# Reshaping a minibinder for a four-helix bundle protein

The target is a four-helix bundle protein from the Patescibacteria group.

Target sequence: MWDKSKNMDKGQGSTQWQSRHRNAYNPKRPVFTFRDLEVYQKTMEASVIIMKNLKNKLKVLKYDFIDNLAQCSMAVPLYLGEGHSLRFGDHKKAILLLENAMAGCNKMVIYLEQIKGIYGSKIDQDLIDDLVKRYADARGKIFRLEKAWQKFTSSEQ

Starting binder: DYADRVLDEFRRRLRRAIGDPRLAEEFFAQFLASDAGEAFFDALELAEQAIASGGSAGAIASAKRRVEREFERQVRRLVRSSRAYRRRRRQ

Predicted complex (target, then binder):
Amino acid sequence: MWDKSKNMDKGQGSTQWQSRHRNAYNPKRPVFTFRDLEVYQKTMEASVIIMKNLKNKLKVLKYDFIDNLAQCSMAVPLYLGEGHSLRFGDHKKAILLLENAMAGCNKMVIYLEQIKGIYGSKIDQDLIDDLVKRYADARGKIFRLEKAWQKFTSSEQ
Amino acid sequence: DYADRVLDEFRRRLRRAIGDPRLAEEFFAQFLASDAGEAFFDALELAEQAIASGGSAGAIASAKRRVEREFERQVRRLVRSSRAYRRRRRQ
């Protein structure tokens, strides 16, 4: 005897969006978004740090895999956002996207450790170490997110 | 096996106490993927390892009791958080 409508995770919202617009928008939907995921926030932050603070230094050093590194870092939060969107509607795909995100974190650790080994003191080693910790921590959180999502049932009883 | 059963019970407790099953699943997932969830999951893994390695009955009971204390503390915290979330939503 399950009443999902009272908790508003099923809101269609279109008429509400149109009819309430003034200067003070106050959505009545209690909807979690992908932005509420801590791992999304953390991996987005890491990708921004890489693009703002690391990429140009690697260009000066003529690192051959800048584009691969950048694409990998950008893909992780994209996998998380897409997975979150599908977590109830396409459960198996959502789990595969989390696995892709964890694989991306592992690849980032490998890229960053290779960069540290190749360039040594020519690169900001504290920045590299911080980024490695960020991706290792994120991988653990994504693993536990996967454990939680694996227990989801369908929205019906 | 032990850890899985505890996670299932944790999830069922949240679903019952929060009342909205999707909201409960979101709180469960976000908790498990947080630093607090990491600490809880680590306690679960230690208890599972004690069981699997054939630890003494006392060591196993002690590990399980630690898990049970964290279980109850986190359930209460998450239920309070869900009530606060709902109150903000109504404003």

Every structure and binding outcome here is a computational prediction, with no laboratory measurement behind it.

## 1. What does L32D do on helix 2?

L32D makes a poorer predicted binder than the start. Binder L32 rests against target R144 and A148, with a backbone hydrogen bond to R144. Aspartate forms a salt bridge with R144 but gives up that bond and A148, while binder L7 and R11 leave target K151. The new charge pair apparently cannot cover the cost.

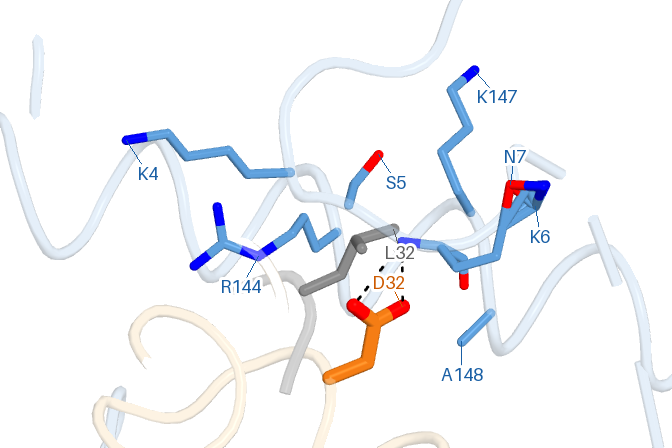
L32D near target R144, K147 and A148, with the old side chain gray, the new one orange and target residues blue. Here and below, any dashes link polar atoms that lie close in one sampled model; the text counts only contacts that most of the models share.

## 2. How does L32V compare?

Predicted affinity rises with L32V, and this mutant becomes the working design. Valine keeps target R144, and the binder shifts so that its S34 meets target E38 and its D35 pairs with target K42. The aspartate mutant gains those contacts too, so valine's advantage may lie in staying nonpolar.

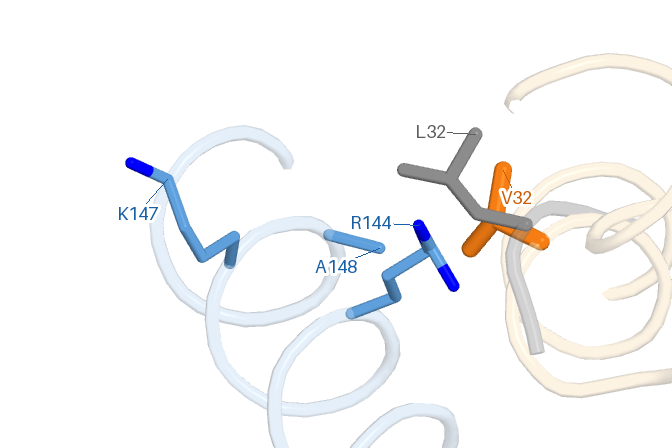
L32V beside target R144, K147 and A148.

## 3. What happens with R22H?

R22H leaves predicted affinity about the same and is not kept. On helix 2, histidine lies against target F88 as arginine does, suggesting that this contact needs no long, charged side chain.

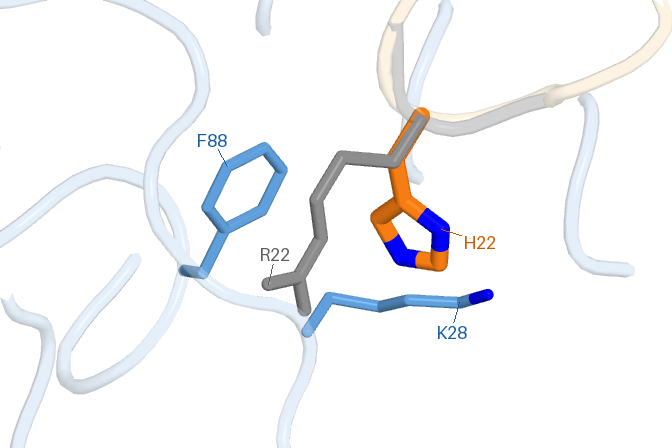
R22H near target K28 and F88, with the old binder overlaid on the new pose.

## 4. What does E25P change?

E25P makes little difference to predicted binding, so glutamate stays. Both residues touch target F152 from helix 2, a contact that seems not to depend on negative charge.

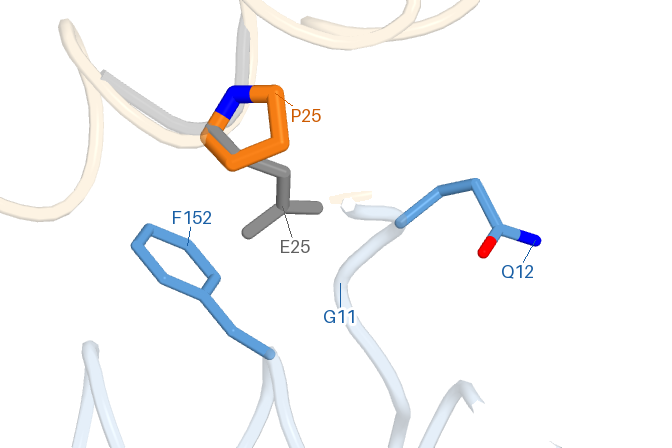
E25P near target F152, with the old binder overlaid on the new pose.

## 5. How does E38D fare on helix 3?

E38D gives a better predicted binder and joins the working design. The binder's glutamate only grazes target K141 and R144, whereas aspartate forms salt bridges with both. Being one carbon shorter probably places its carboxylate better, despite the nearby negative charge of target D137. Binder V32 also gains a backbone hydrogen bond to target R144.

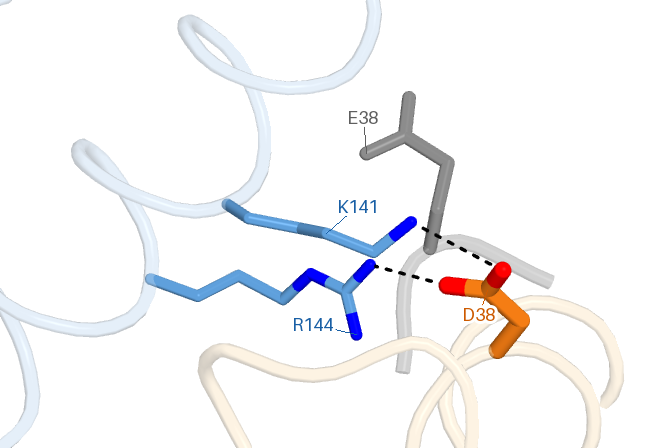
Binder E38D beside target K141 and R144.

## 6. What comes of R89A?

Predicted affinity holds steady with R89A, and the working design is unchanged. This helix 4 arginine has no lasting target contact, and alanine merely brushes target P30.

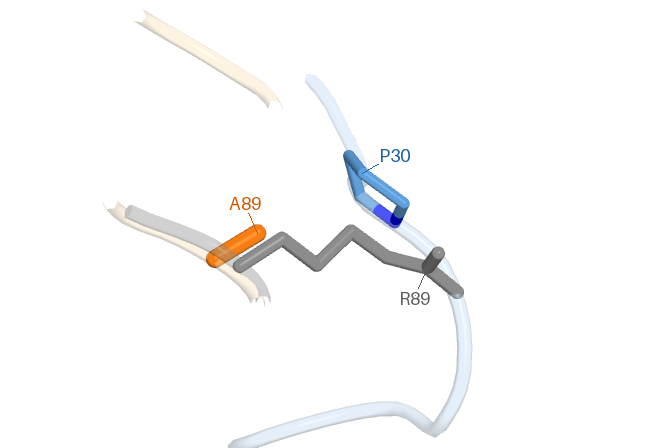
R89A near target P30, with the old binder overlaid on the new pose.

## 7. What about R87G?

The R87G mutant is a comparable predicted binder and is set aside. Neither residue engages the target from this spot on helix 4. Binder R89 moves against target R29, but that also brings two positive charges together.

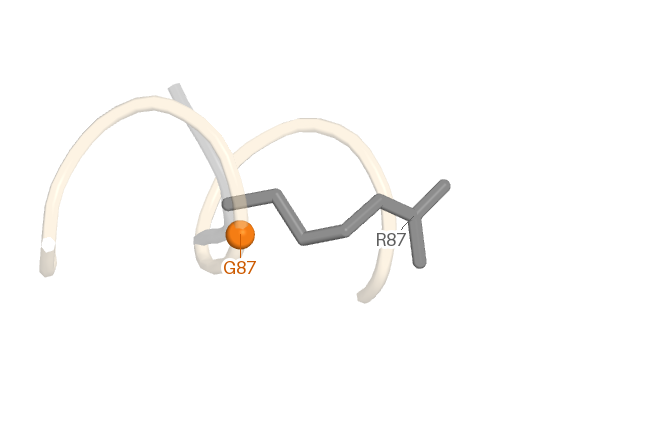
Binder R87G, with the old binder overlaid on the new pose and no target residue close enough to draw.

## 8. What does R11E+Q30N+S34Y+D38W do?

Predicted affinity falls sharply with R11E+Q30N+S34Y+D38W, and the set is dropped. In the working design, binder R11 touches target K151, binder Q30 meets target F32 and D36, binder S34 meets target E38, and binder D38 bridges target K141 and R144.

The mutant cannot be placed reliably, so its contacts are unknown. Trading two salt bridges for a bulky tryptophan is a plausible cause, but any of the four substitutions could contribute.

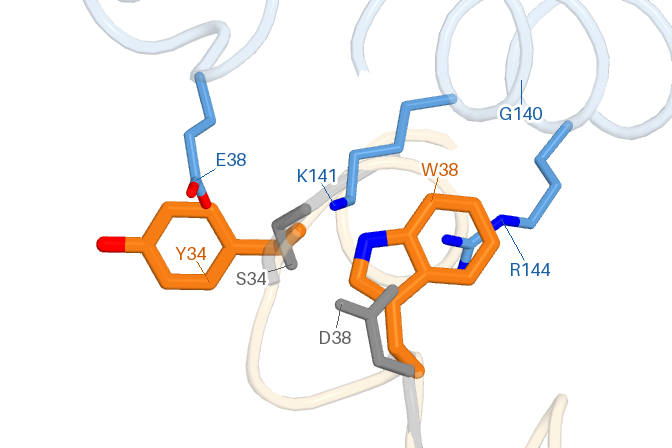
S34Y+D38W near target E38, K141 and R144, with the mutant overlaid on the earlier pose.

## 9. How does R22Y+A33E+G37E+F41Y turn out?

R22Y+A33E+G37E+F41Y is a far poorer predicted binder and is discarded. Binder position 22 moves from target F88 to F152. Position 37 loses a faint contact with target R144, which position 41 still touches.

In the binder's loop, A33 sits against target L145, and glutamate there also reaches target L37, E38 and V39. Crowding an acid beside leucines and another acid may be costly despite new hydrogen bonds, though its effect is not isolated.

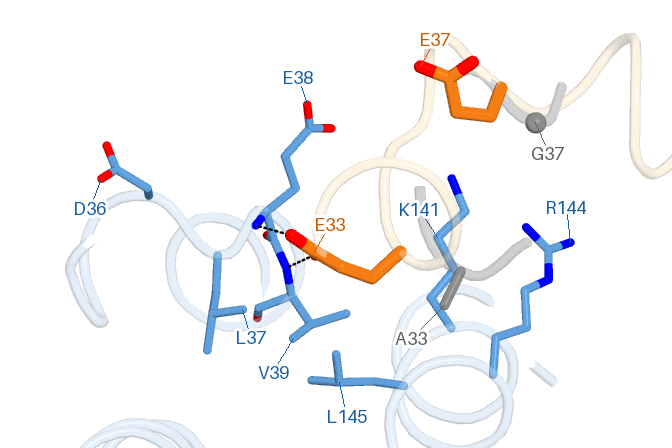
A33E+G37E among target L37, E38, V39, R144 and L145.

## 10. What does Q91Y do at the chain's end?

Q91Y barely alters predicted affinity and is left out. Neither glutamine nor the aromatic tyrosine finds a stable partner on the target.

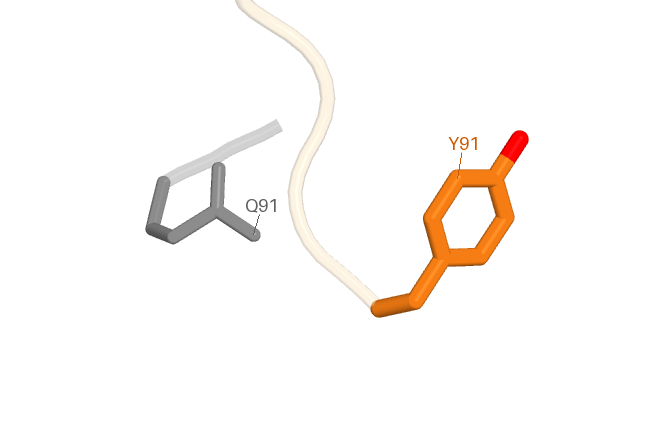
Q91Y, with the old binder overlaid on the new pose and no target residue in range.

## 11. How does R22F fare?

With R22F, predicted binding stays level, so arginine remains. Phenylalanine keeps the contact with target F88 and adds target F152, yet the extra aromatic packing brings no evident benefit.

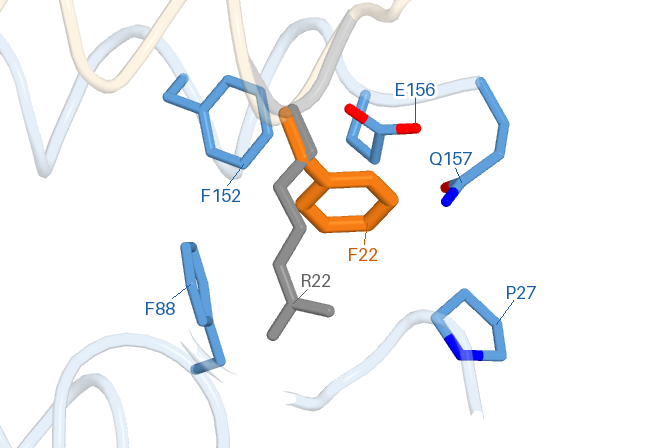
R22F near target F88 and F152, with the old binder overlaid on the new pose.

## 12. What follows from E25S+Y85K+R88A+R89A?

Predicted affinity rises with E25S+Y85K+R88A+R89A, and all four enter the working design. Binder S25 retains target F152 and adds a hydrogen bond to target E156. On helix 4, K85 trades tyrosine's hydrogen bond to the target V31 backbone for a salt bridge with target D36.

Two previously unengaged positions join in: binder A88 hydrogen bonds through its backbone to target R29, and binder A89 rests on target V31. Elsewhere, binder R22 gains target E156 and binder E26 gains target H84, while binder D8 loses target K151. R89A alone changes little, and no single substitution can take the credit.

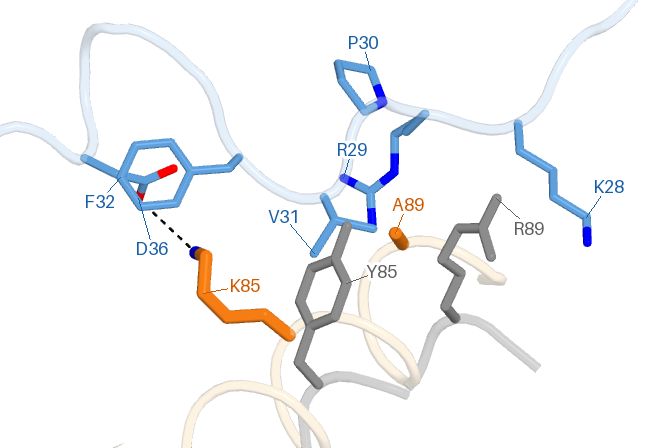
Y85K+R89A near target R29, V31, F32 and D36.

## 13. What does shortening helix 2's acid with E26D do?

E26D yields a similar predicted binder and is not adopted. Aspartate loses the hydrogen bond to target H84 but still touches target F32 and F88 and pairs with target R87. Those surviving contacts may be the ones that matter.

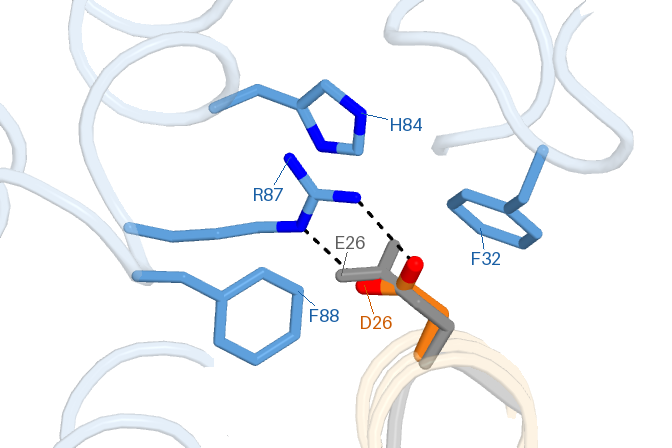
E26D among target F32, H84, R87 and F88.

## 14. What is the effect of Q74E?

Q74E leaves predicted affinity essentially unchanged, so glutamine stays. This helix 4 position has no consistent target contact, with or without the charge.

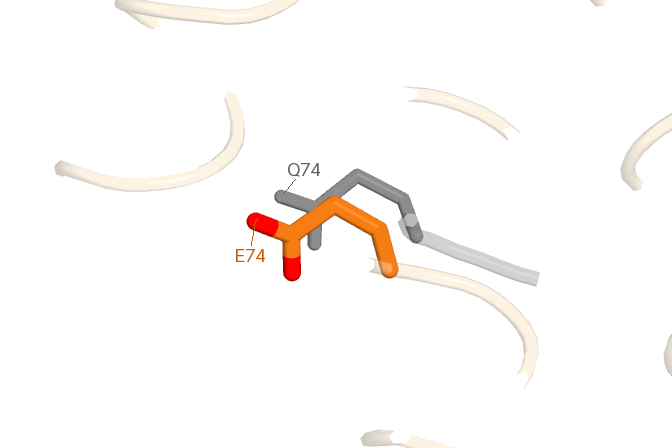
Q74E, with no target residue near enough to show.

## 15. And D4E on helix 1?

Predicted binding is much the same with D4E, which is passed over. Neither the shorter acid nor the longer one holds on to the target.

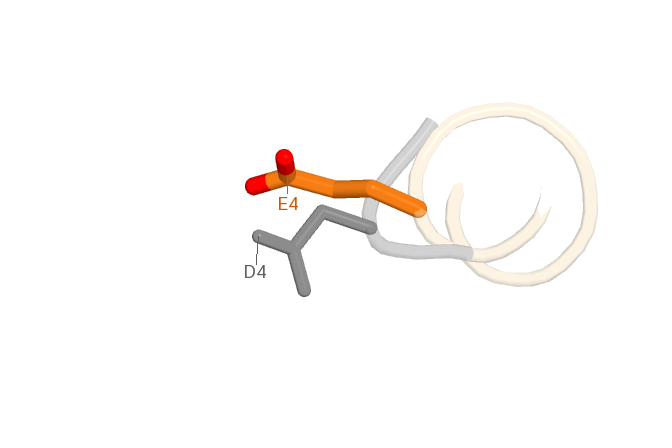
D4E, with no target residue in range.

## 16. What happens to the loop with A33K?

A33K makes predicted affinity fall steeply, so alanine stays. Binder A33 nestles against target K141 and L145, while the mutant has no dependable modelled placement. Lysine is probably too long here, and target K141 may repel it. A size limit would also fit the poor result of the mutant containing A33E.

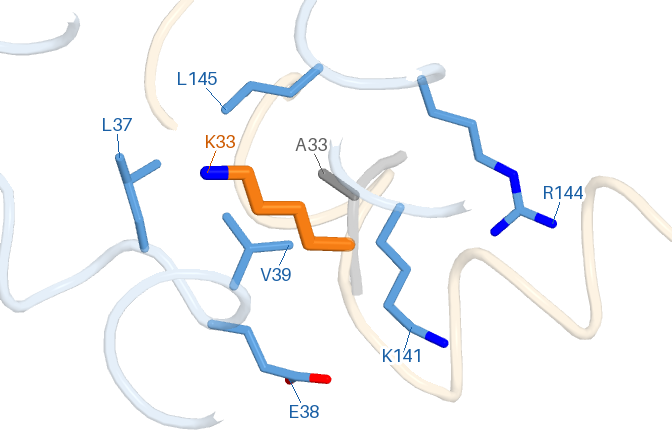
A33K near target E38, K141 and L145, with the mutant overlaid on the earlier pose.

## 17. How does R11L+R22H+A29F+K85N compare?

R11L+R22H+A29F+K85N is a poorer predicted binder and is not kept. Binder A29 only skims target L145, A148 and W149, whereas phenylalanine presses against all three, plus target F88 and F152.

However, binder L11 loses target K151, binder H22 lacks arginine's hydrogen bonds to target E156 and Q157, and binder N85 swaps the salt bridge to target D36 for contact with target P30. These losses may outweigh the added packing, or the ring itself may displace the binder.

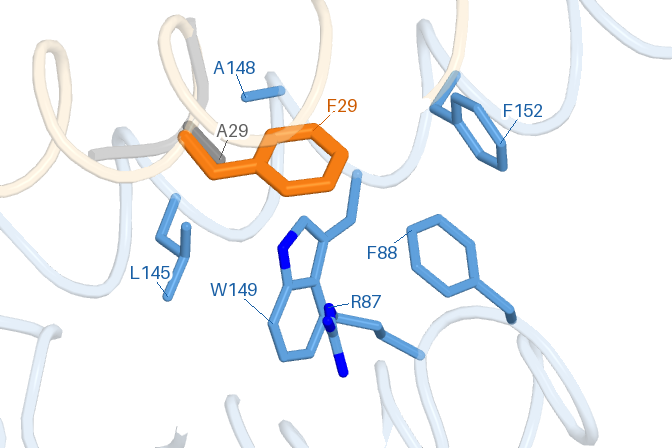
A29F among target F88, L145, A148, W149 and F152, with the old binder overlaid on the new pose.

## The resulting design and what the target favors

The best design carries E25S+L32V+E38D+Y85K+R88A+R89A. It is a far better predicted binder than the start, with a confidently modelled interface.

Final binder: DYADRVLDEFRRRLRRAIGDPRLASEFFAQFVASDAGDAFFDALELAEQAIASGGSAGAIASAKRRVEREFERQVRRLVRSSRAKRRAARQ

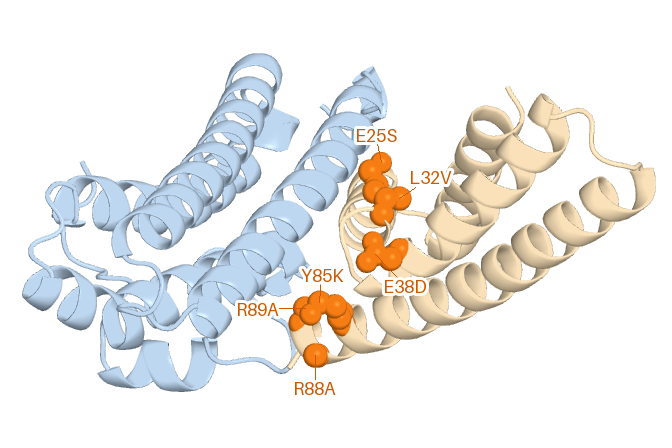
The final complex, with the target pale blue, the binder pale orange and side chains that differ from the start as orange spheres.

The predictions favor compact residues where binder helices 2 and 3 meet: nonpolar valine at 32 against target R144, and alanine at 33 against target K141 and L145. Short acids suit the neighboring positive charges, with binder D35 pairing with target K42 and K141, and binder D38 with target K141 and R144.

Along helix 2, binder F27 and Q30 cover target F32, and either acid at binder position 26 pairs with target R87. Serine at 25, lysine at 85 and alanines at 88 and 89 are favored as a group, reaching target E156, D36, R29 and V31 respectively.

The predictions argue against aspartate at binder position 32, long charged residues at 33 and, more tentatively, bulk at 38. Substitutions at binder positions 4, 74, 87 and 91 offer little, and extra contacts alone do not guarantee higher predicted affinity.